# Editing a nanobody against a Myxococcia response regulator

The target is a response regulator from Myxococcia, possibly just one domain of the protein.

Target sequence: MPTTSDSSCSVLVVEDAVSAGSTLARLLREDGYEVEVVLDGEAAMHRLARAPTPDVLVTDYRLPRADGLEVATFGRRLHPDLGVVMVTSYPEVIARIAPRADVPTVMLSKPLIYAELTRVLEAMSARLLAPA

The site brings together the target's N-terminal segment, a helix end with its following loop, and the C-terminal helix. The binder is a nanobody.

Starting sequence: QVKLEESGGGSVQTGGSLRLTCAASGRISIIIIVGWFRQAPGKEREFVSGITVKHGITGYADSVKGRFTISRDNAKNTVDLQMNSLKPEDTAIYYCAAAKRILRRPYTEAFDYWGQGTQVTVSS

A model of the two together, with the target as the first chain:
């Protein structure tokens, strides 16, 4: 039987600015998410390779030591159902990444608007609410 | 503490409709998700439908998709379950439940607060 803590939606945030990552994690935790923050793409891929698997990856497109696309691709290879929110200030990136109907990938523009992020996360989490 | 009260249960014939209401009171600001569960005699309690309070995102069990609709009224602090095209297998005690977290899965153990239940009976 899953425990209460096993039932929570978990989010991995990749953010190289420590204070910004800490602030985002606090806000998401107040909104009912389990949150972990890592500082770069290499740390993100290392974390994605370990159990328990995060349900959603929130990452910047541009990161030190590996880009967000590389992280998302790695995570999807290991966990096909991984939700991905990619944050970018480059609108052309959004146009180049075609949506995949069977994989929840969302691009959000900088500056990040918190209400837009939570709406996307709730929509991704509602797919996880479906009974197995 | 949070208190949940269900209403709207009753008896209908196959093909009929009922509307259940869950009224929330107390420290309702901590509620993130509201859901409906049901339990038929001799069976385990099972998830029916859920809705997120903040953005209104919904989920449904496969057995009720297309027949049941969950909705919320934040002004009244209520969540309704409109049940159409009812079948005898929908007969159960229906429970309102609330969780303080965004849930990966709608397991019974994940919900923190529960109502007392309301009987729904669907006759042939």
């Amino acid at each position: 039987m899953p425990t209460t803590s096993d039932s929570s939606c978990s989010v991995l945030v990749v953010e190289d600015a420590v204070s910004a990552g800490s602030t985002l994690a606090r806000l998401l935790r107040e909104d009912g998410y389990e949150v972990e923050v890592v500082l770069d793409g290499e740390a993100a891929m290392h974390r994605l390779a370990r159990a328990p698997t995060p349900d959603v990856l929130v990452t910047d497109y541009r990161l030190p030591r590996a880009d967000g696309l590389e992280v998302a691709t790695f995570g999807r290879r290991l966990h096909p159902d991984l939700g991905v929110v990619m944050v970018t200030s480059y609108p052309e990136v959004i146009a180049r990444i075609a949506p995949r109907a069977d994989v929840p990938t969302v691009m959000l523009s900088k500056p990040l608007i918190y209400a837009e992020l939570t709406r996307v996360l709730e929509a991704m989490s509602a797919r996880l609410l479906a009974p197995a | 503490q949070v208190k949940l009260e269900e209403s709207g249960g009753g008896s209908v014939q196959t093909g009929g409709s009922l509307r259940l209401t869950c009224a929330a009171s107390g420290r309702i600001s901590i509620i993130i998700i509201v859901g409906w569960f049901r339990q038929a005699p001799g069976k385990e309690r099972e998830f029916v439908s859920g809705i997120t309070v903040k953005h209104g995102i919904t989920g449904y069990a496969d057995s009720v998709k297309g027949r049941f609709t969950i909705s919320r009224d934040n002004a009244k602090n209520t969540v309704d379950l409109q049940m159409n095209s009812l079948k005898p297998e929908d007969t159960a005690i229906y429970y309102c439940a609330a969780a303080k977290r965004i849930l990966r899965r709608p397991y019974t153990e994940a919900f923190d607060y529960w109502g007392q239940g309301t009987q729904v009976t669907v006759s042939s």

Both chains are numbered sequentially, without an antibody numbering scheme. All structures and outcomes here are computed, and none has been checked by experiment.

At the start, the binder's CDR1 touches target Asp31, CDR2 lies against the C-terminal helix around Glu122, and CDR3 runs along Ser7 to Cys9. Each round edits the current lead, the best design so far, and is compared with it.

## Round 1: Arg101→Leu and Ile102→Thr

Is this CDR3 variant predicted to bind more tightly than the starting design? No, far less tightly, and it has no reliable pose. Arg101 originally hydrogen-bonds to target Thr4 and Ser8, while Ile102 rests against Cys9, Gly32 and Tyr33. Losing either the polar bonds or the greasy side chain could be responsible, so neither edit can be singled out. Both are dropped.

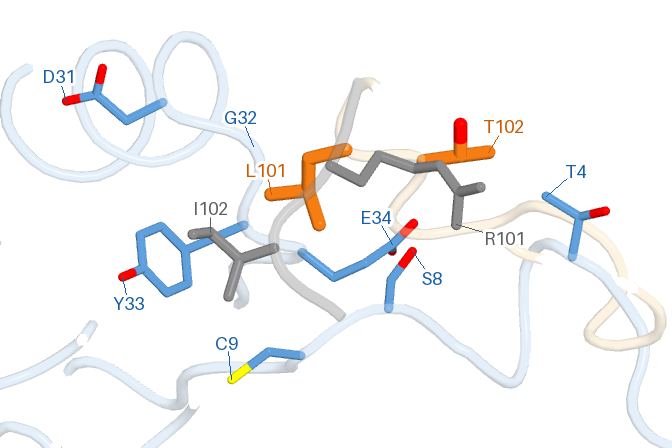
Arg101→Leu and Ile102→Thr laid onto the earlier pose near target Ser8, Cys9 and Tyr33, with old side chains gray, new ones orange and target residues blue. These views use one predicted model apiece and draw its polar contacts as dashes; the text goes by what most predictions agree on, which may be fewer bonds.

## Round 2: Ile32→Lys

Would this variant be expected to bind less well than the current lead? No, it would bind better. In CDR1, isoleucine only leans on target Asp31. Lysine keeps that contact and adds a hydrogen bond to the Glu30 backbone, and its positive charge plausibly suits this acidic helix end. Lys32 is carried forward.

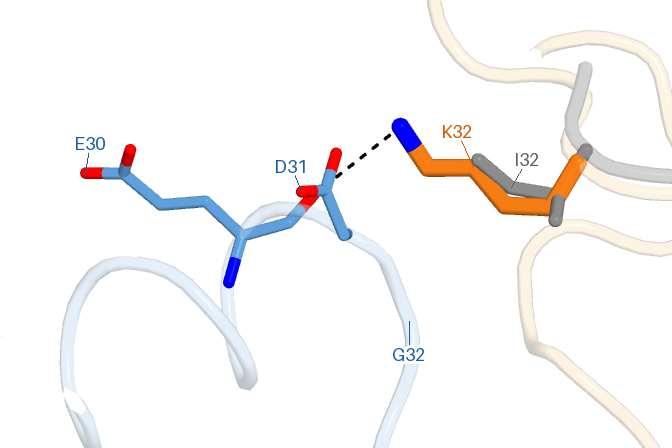
Ile32→Lys beside target Glu30, Asp31 and Gly32.

## Round 3: Lys32→Arg

After this edit, does the modelled binder attach better than before? No, it attaches less well. Arginine keeps lysine's contacts and also bonds to the backbone of target Asp31, so the contacts do not explain the decline. Its broader tip may fit less comfortably. Lys32 stays.

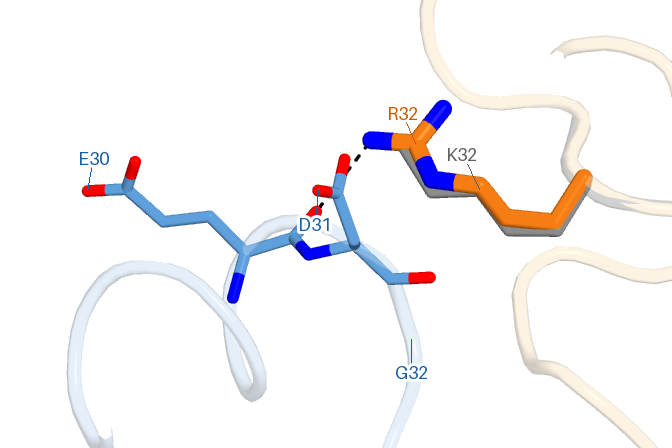
Lys32→Arg beside target Glu30, Asp31 and Gly32.

## Round 4: Leu103→Arg

Does this variant have a tighter predicted grip than the current lead? No, a much weaker one, with no dependable pose. Leu103 sits in CDR3 against target Ser7. A long, charged replacement may disrupt how the loop settles there, though no new contacts are available to show it. Leucine stays.

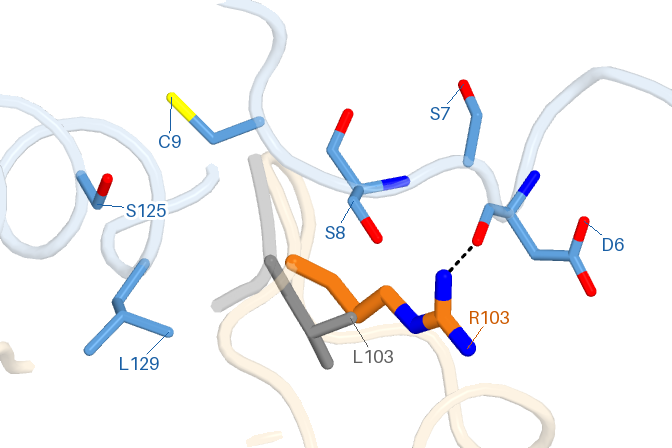
Leu103→Arg near target Ser7, Cys9 and Leu129.

## Round 5: Thr108→Glu

Would this variant be predicted to bind less well? No, about as well. Neither side chain at this CDR3 position makes lasting contact with the target, so the added charge presumably has little to act on. The edit is not kept.

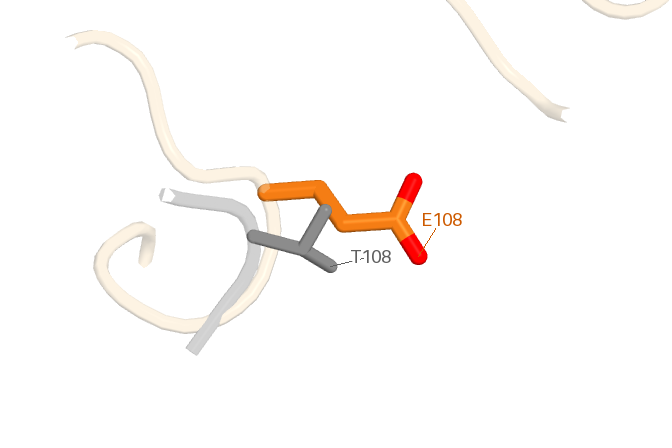
Thr108→Glu, with no target residue near enough to draw.

## Round 6: Ala110→Ser

Is attachment predicted to improve after this CDR3 edit? No, it is about as before. Alanine only grazes target Ser7, whereas serine hydrogen-bonds to it. Meanwhile, binder Leu103 loses contact with Ser7, and framework Phe47 with target Pro131, perhaps offsetting the gain. Alanine stays.

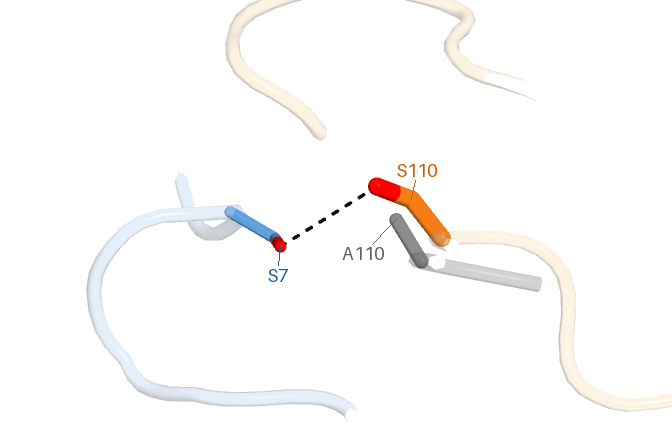
Ala110→Ser beside target Ser7.

## Round 7: Ile57→Phe and Ala110→Ser

Does this pair bind more tightly in the model? No, about as tightly. In CDR2, Ile57 lies on target Glu122, Ala123 and Ala126, and the larger phenylalanine also reaches Arg119. Ser110 again bonds to target Ser7. Since serine alone changes little, the ring appears to add little too. Neither edit is kept.

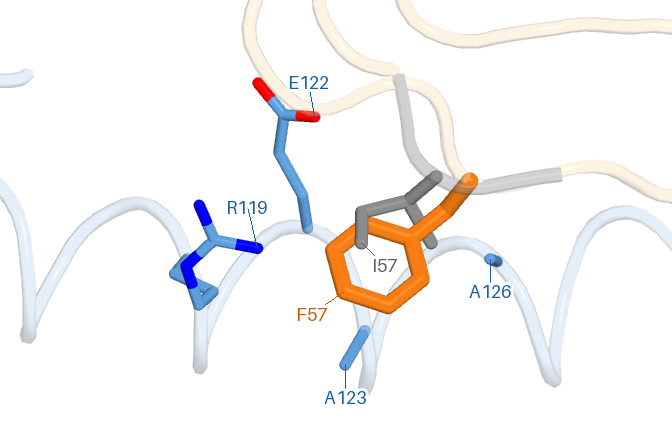
Ile57→Phe against target Arg119, Glu122, Ala123 and Ala126.

## Round 8: Ile102→Leu

Would this variant be expected to bind less well? Yes, far less well. Leucine preserves the backbone hydrogen bonds to target Cys9 and Gly32 but no longer packs against Cys9. Binder Phe47 also leaves target Pro131. Leucine has the same atoms as isoleucine but branches farther from the backbone, which suggests that shape matters here. Ile102 stays.

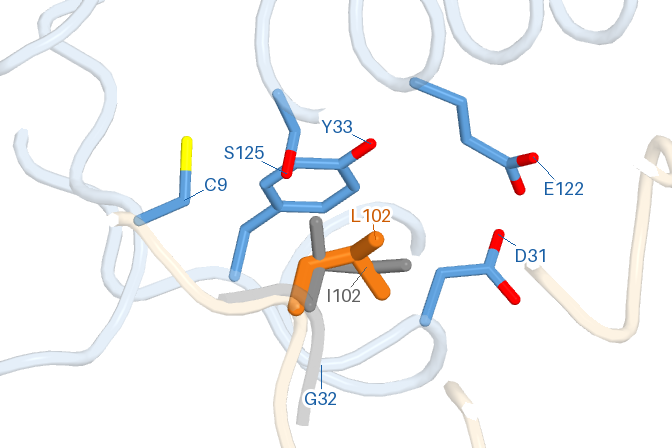
Ile102→Leu among target Cys9, Gly32 and Tyr33.

## Round 9: Arg104→Val

After this CDR3 edit, is the binder predicted to attach better? Yes, it attaches better. Arginine's salt bridge to target Asp55 and its bond to the Asp6 backbone disappear. Valine keeps the backbone pairing with Ser7, adds one with Leu129, and nestles among Cys9, Asp55, Ser125 and Leu128. Compact nonpolar packing seems worth more here than the charge pair. Val104 is carried forward.

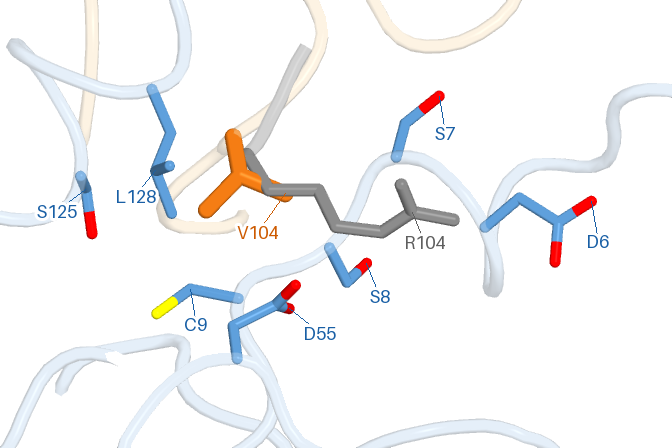
Arg104→Val among target Ser7, Cys9, Asp55, Ser125 and Leu128.

## Round 10: Glu109→Arg

Does this variant bind more tightly than the current lead, as computed? No, just as tightly. In CDR3, glutamate merely brushes target Thr4, while arginine leans on Pro2. Binder Val104 loses its backbone bond to target Leu129. The target's tail is probably too mobile to offer much grip. Glu109 stays.

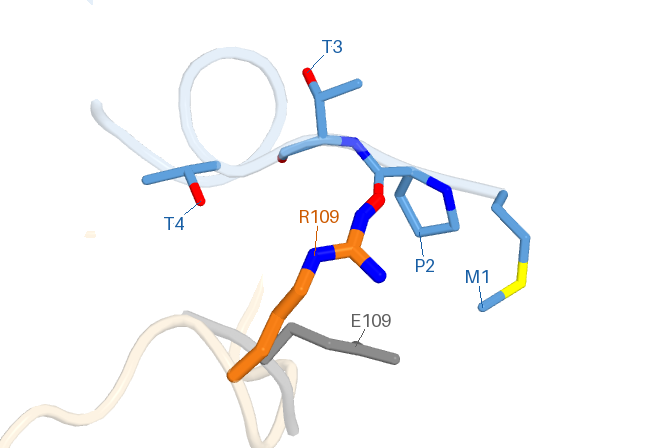
Glu109→Arg near target Met1 to Thr4.

## Round 11: Ile30→Ser and Arg101→Lys

Would this pair be predicted to bind less well? No, it would bind better. CDR1 position 30 has no persistent target contact before or after. At 101, arginine's bonds to target Thr4 and Ser8 give way to lysine's salt bridge with Glu34 and contact with Gly32. Binder Lys32 also reaches target Gly32, while backbone bonds to target Ala115 and Leu129 lapse. Gripping a strand instead of the tail may help, but neither edit is tested alone. Both are carried forward.

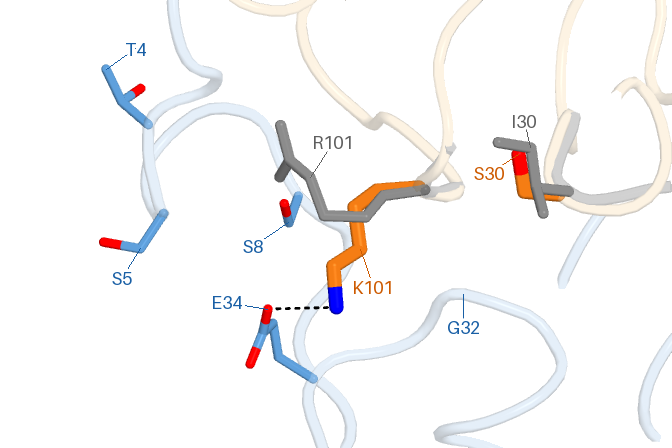
Ile30→Ser and Arg101→Lys, with target Thr4, Ser8, Gly32 and Glu34.

## Round 12: Ile102→Val

Does the modelled binder attach better after this edit? No, less well. Valine keeps the backbone bonds and still touches target Cys9, Gly32 and Tyr33, but being a carbon shorter, it may fill the space less fully. Elsewhere, binder Lys54 loses its salt bridge to target Asp31, while Arg105 gains a backbone bond to target Ser7. Isoleucine stays.

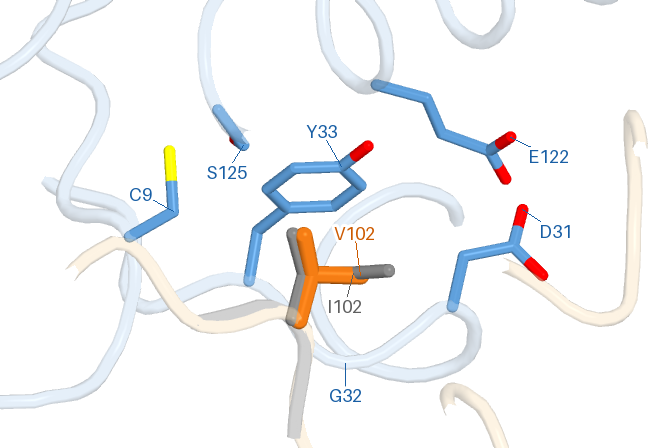
Ile102→Val among target Cys9, Gly32 and Tyr33.

## Round 13: Val104→Gln

Is this variant predicted to bind more tightly? No, far less tightly. Glutamine holds the backbone bond to target Ser7 and still touches Cys9, Asp55 and Ser125, but loses Leu128. Its polar amide gains no hydrogen bond, which is probably costly in a partly greasy niche. Valine stays.

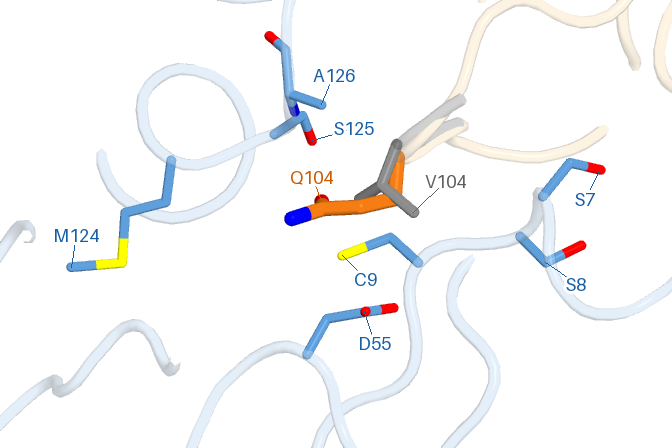
Val104→Gln near target Ser7, Cys9, Asp55 and Ser125.

## Round 14: Val104→Thr

Would this variant be expected to bind less well? Yes, less well. Threonine has nearly valine's shape, keeps its contacts and adds a bond to the backbone of target Ser7. That bond may not repay the cost of taking a hydroxyl out of water. The edit is dropped.

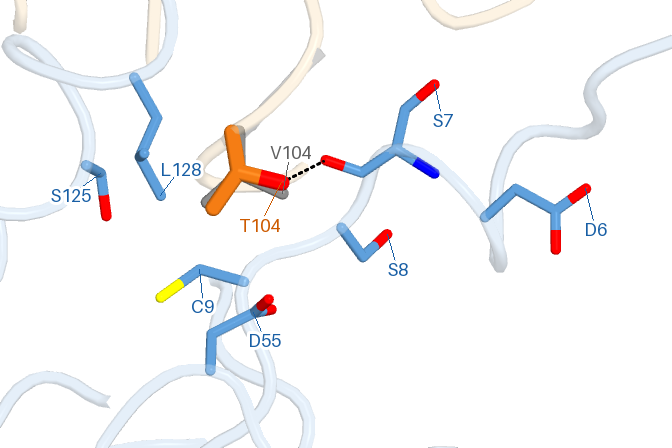
Val104→Thr among target Ser7, Cys9, Ser125 and Leu128.

## Round 15: Lys101→Phe and Arg105→Tyr

With these CDR3 edits, is the binder predicted to attach better? No, much less well, and no trustworthy pose emerges. Phenylalanine cannot make Lys101's salt bridge to target Glu34, and tyrosine replaces the arginine that bonds to the Asp6 backbone. Lost positive charge near acidic residues may matter, but the edits' effects cannot be separated. Both are dropped.

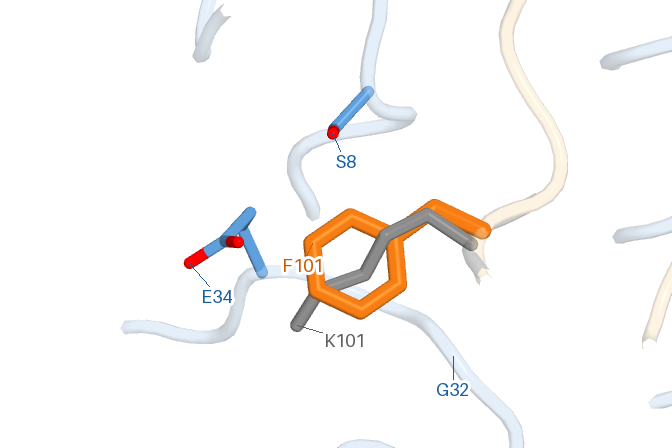
Lys101→Phe laid onto the earlier pose, near target Ser8, Gly32 and Glu34.

## Round 16: Ile57→Phe and Val104→Arg

Does this pair give tighter predicted binding than the current lead? No, it is weaker. Phe57 spreads beyond isoleucine's contact with target Glu122 to Arg119, Ala123 and Ala126. Arg104 restores the salt bridge to target Asp55 but gives up Cys9 and Ser125. Round 9 makes arginine the likelier cause. Neither edit is kept.

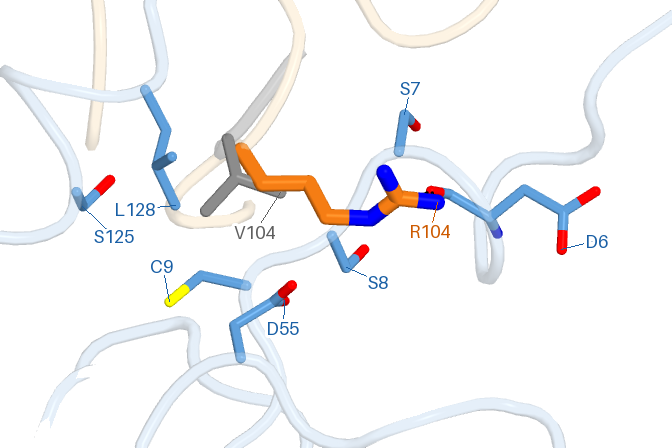
Val104→Arg near target Asp6, Ser7, Asp55 and Leu128.

## Round 17: Val104→Arg

Would this edit alone be expected to make binding worse? Yes, it would. Arginine again pairs with target Asp55, but loses valine's packing against Cys9, Ser125 and Leu128. It is therefore enough to produce a decline without Phe57. Valine stays.

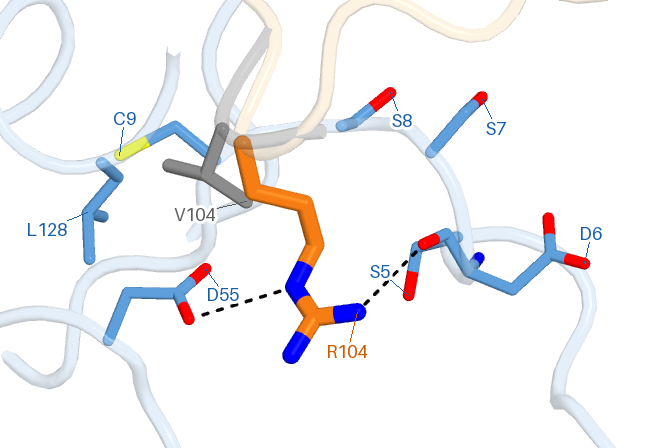
Val104→Arg near target Ser7, Ser8 and Asp55.

## Round 18: Val104→Leu

After this edit, does the modelled binder attach better? No, far less well. Leucine touches the same target residues as valine and keeps the backbone bond to Ser7, so the contacts leave the drop unexplained. The niche may favor a small side chain branched next to the backbone, with arginine partly compensating through its salt bridge. Valine stays.

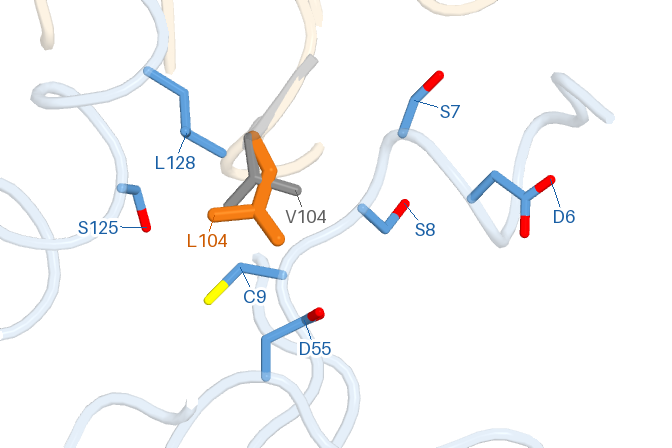
Val104→Leu among target Cys9, Asp55, Ser125 and Leu128.

## The resulting design

The best design is the one from round 11, carrying Ile30→Ser, Ile32→Lys, Arg101→Lys and Arg104→Val. It is predicted to bind far better than the starting design, with a confidently modelled interface.

Final sequence: QVKLEESGGGSVQTGGSLRLTCAASGRISSIKIVGWFRQAPGKEREFVSGITVKHGITGYADSVKGRFTISRDNAKNTVDLQMNSLKPEDTAIYYCAAAKKILVRPYTEAFDYWGQGTQVTVSS

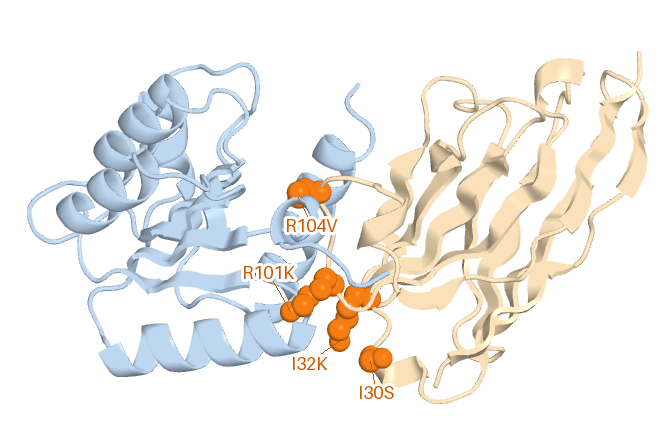
The whole final complex, with the target pale blue, the binder pale orange and the changed side chains as orange spheres.

## What this target wants from a binder

The predictions favor a CDR3 that pairs its backbone with target Ser7, Cys9 and Gly32 and presents closely fitted nonpolar side chains. That means isoleucine at binder position 102, against target Cys9 and Tyr33, and valine at 104, beside target Ser125 and Leu128. Leucine at 103 is preferred to arginine.

Around this core, they favor lysine at 32, by the target's acidic helix end. Lys101, which reaches target Glu34, also looks useful, though it arrives together with Ser30. In CDR2, Thr52 and His55 hold target Glu122 and Lys54 pairs with target Asp31, but no round edits them.

The predictions argue against leucine or valine at 102, larger or polar side chains at 104, arginine at 32, and paired edits that strip the charge from 101. The changes tried at 57 and 108 to 110 offer little. At this site, a snug fit appears to count for more than an extra hydrogen bond.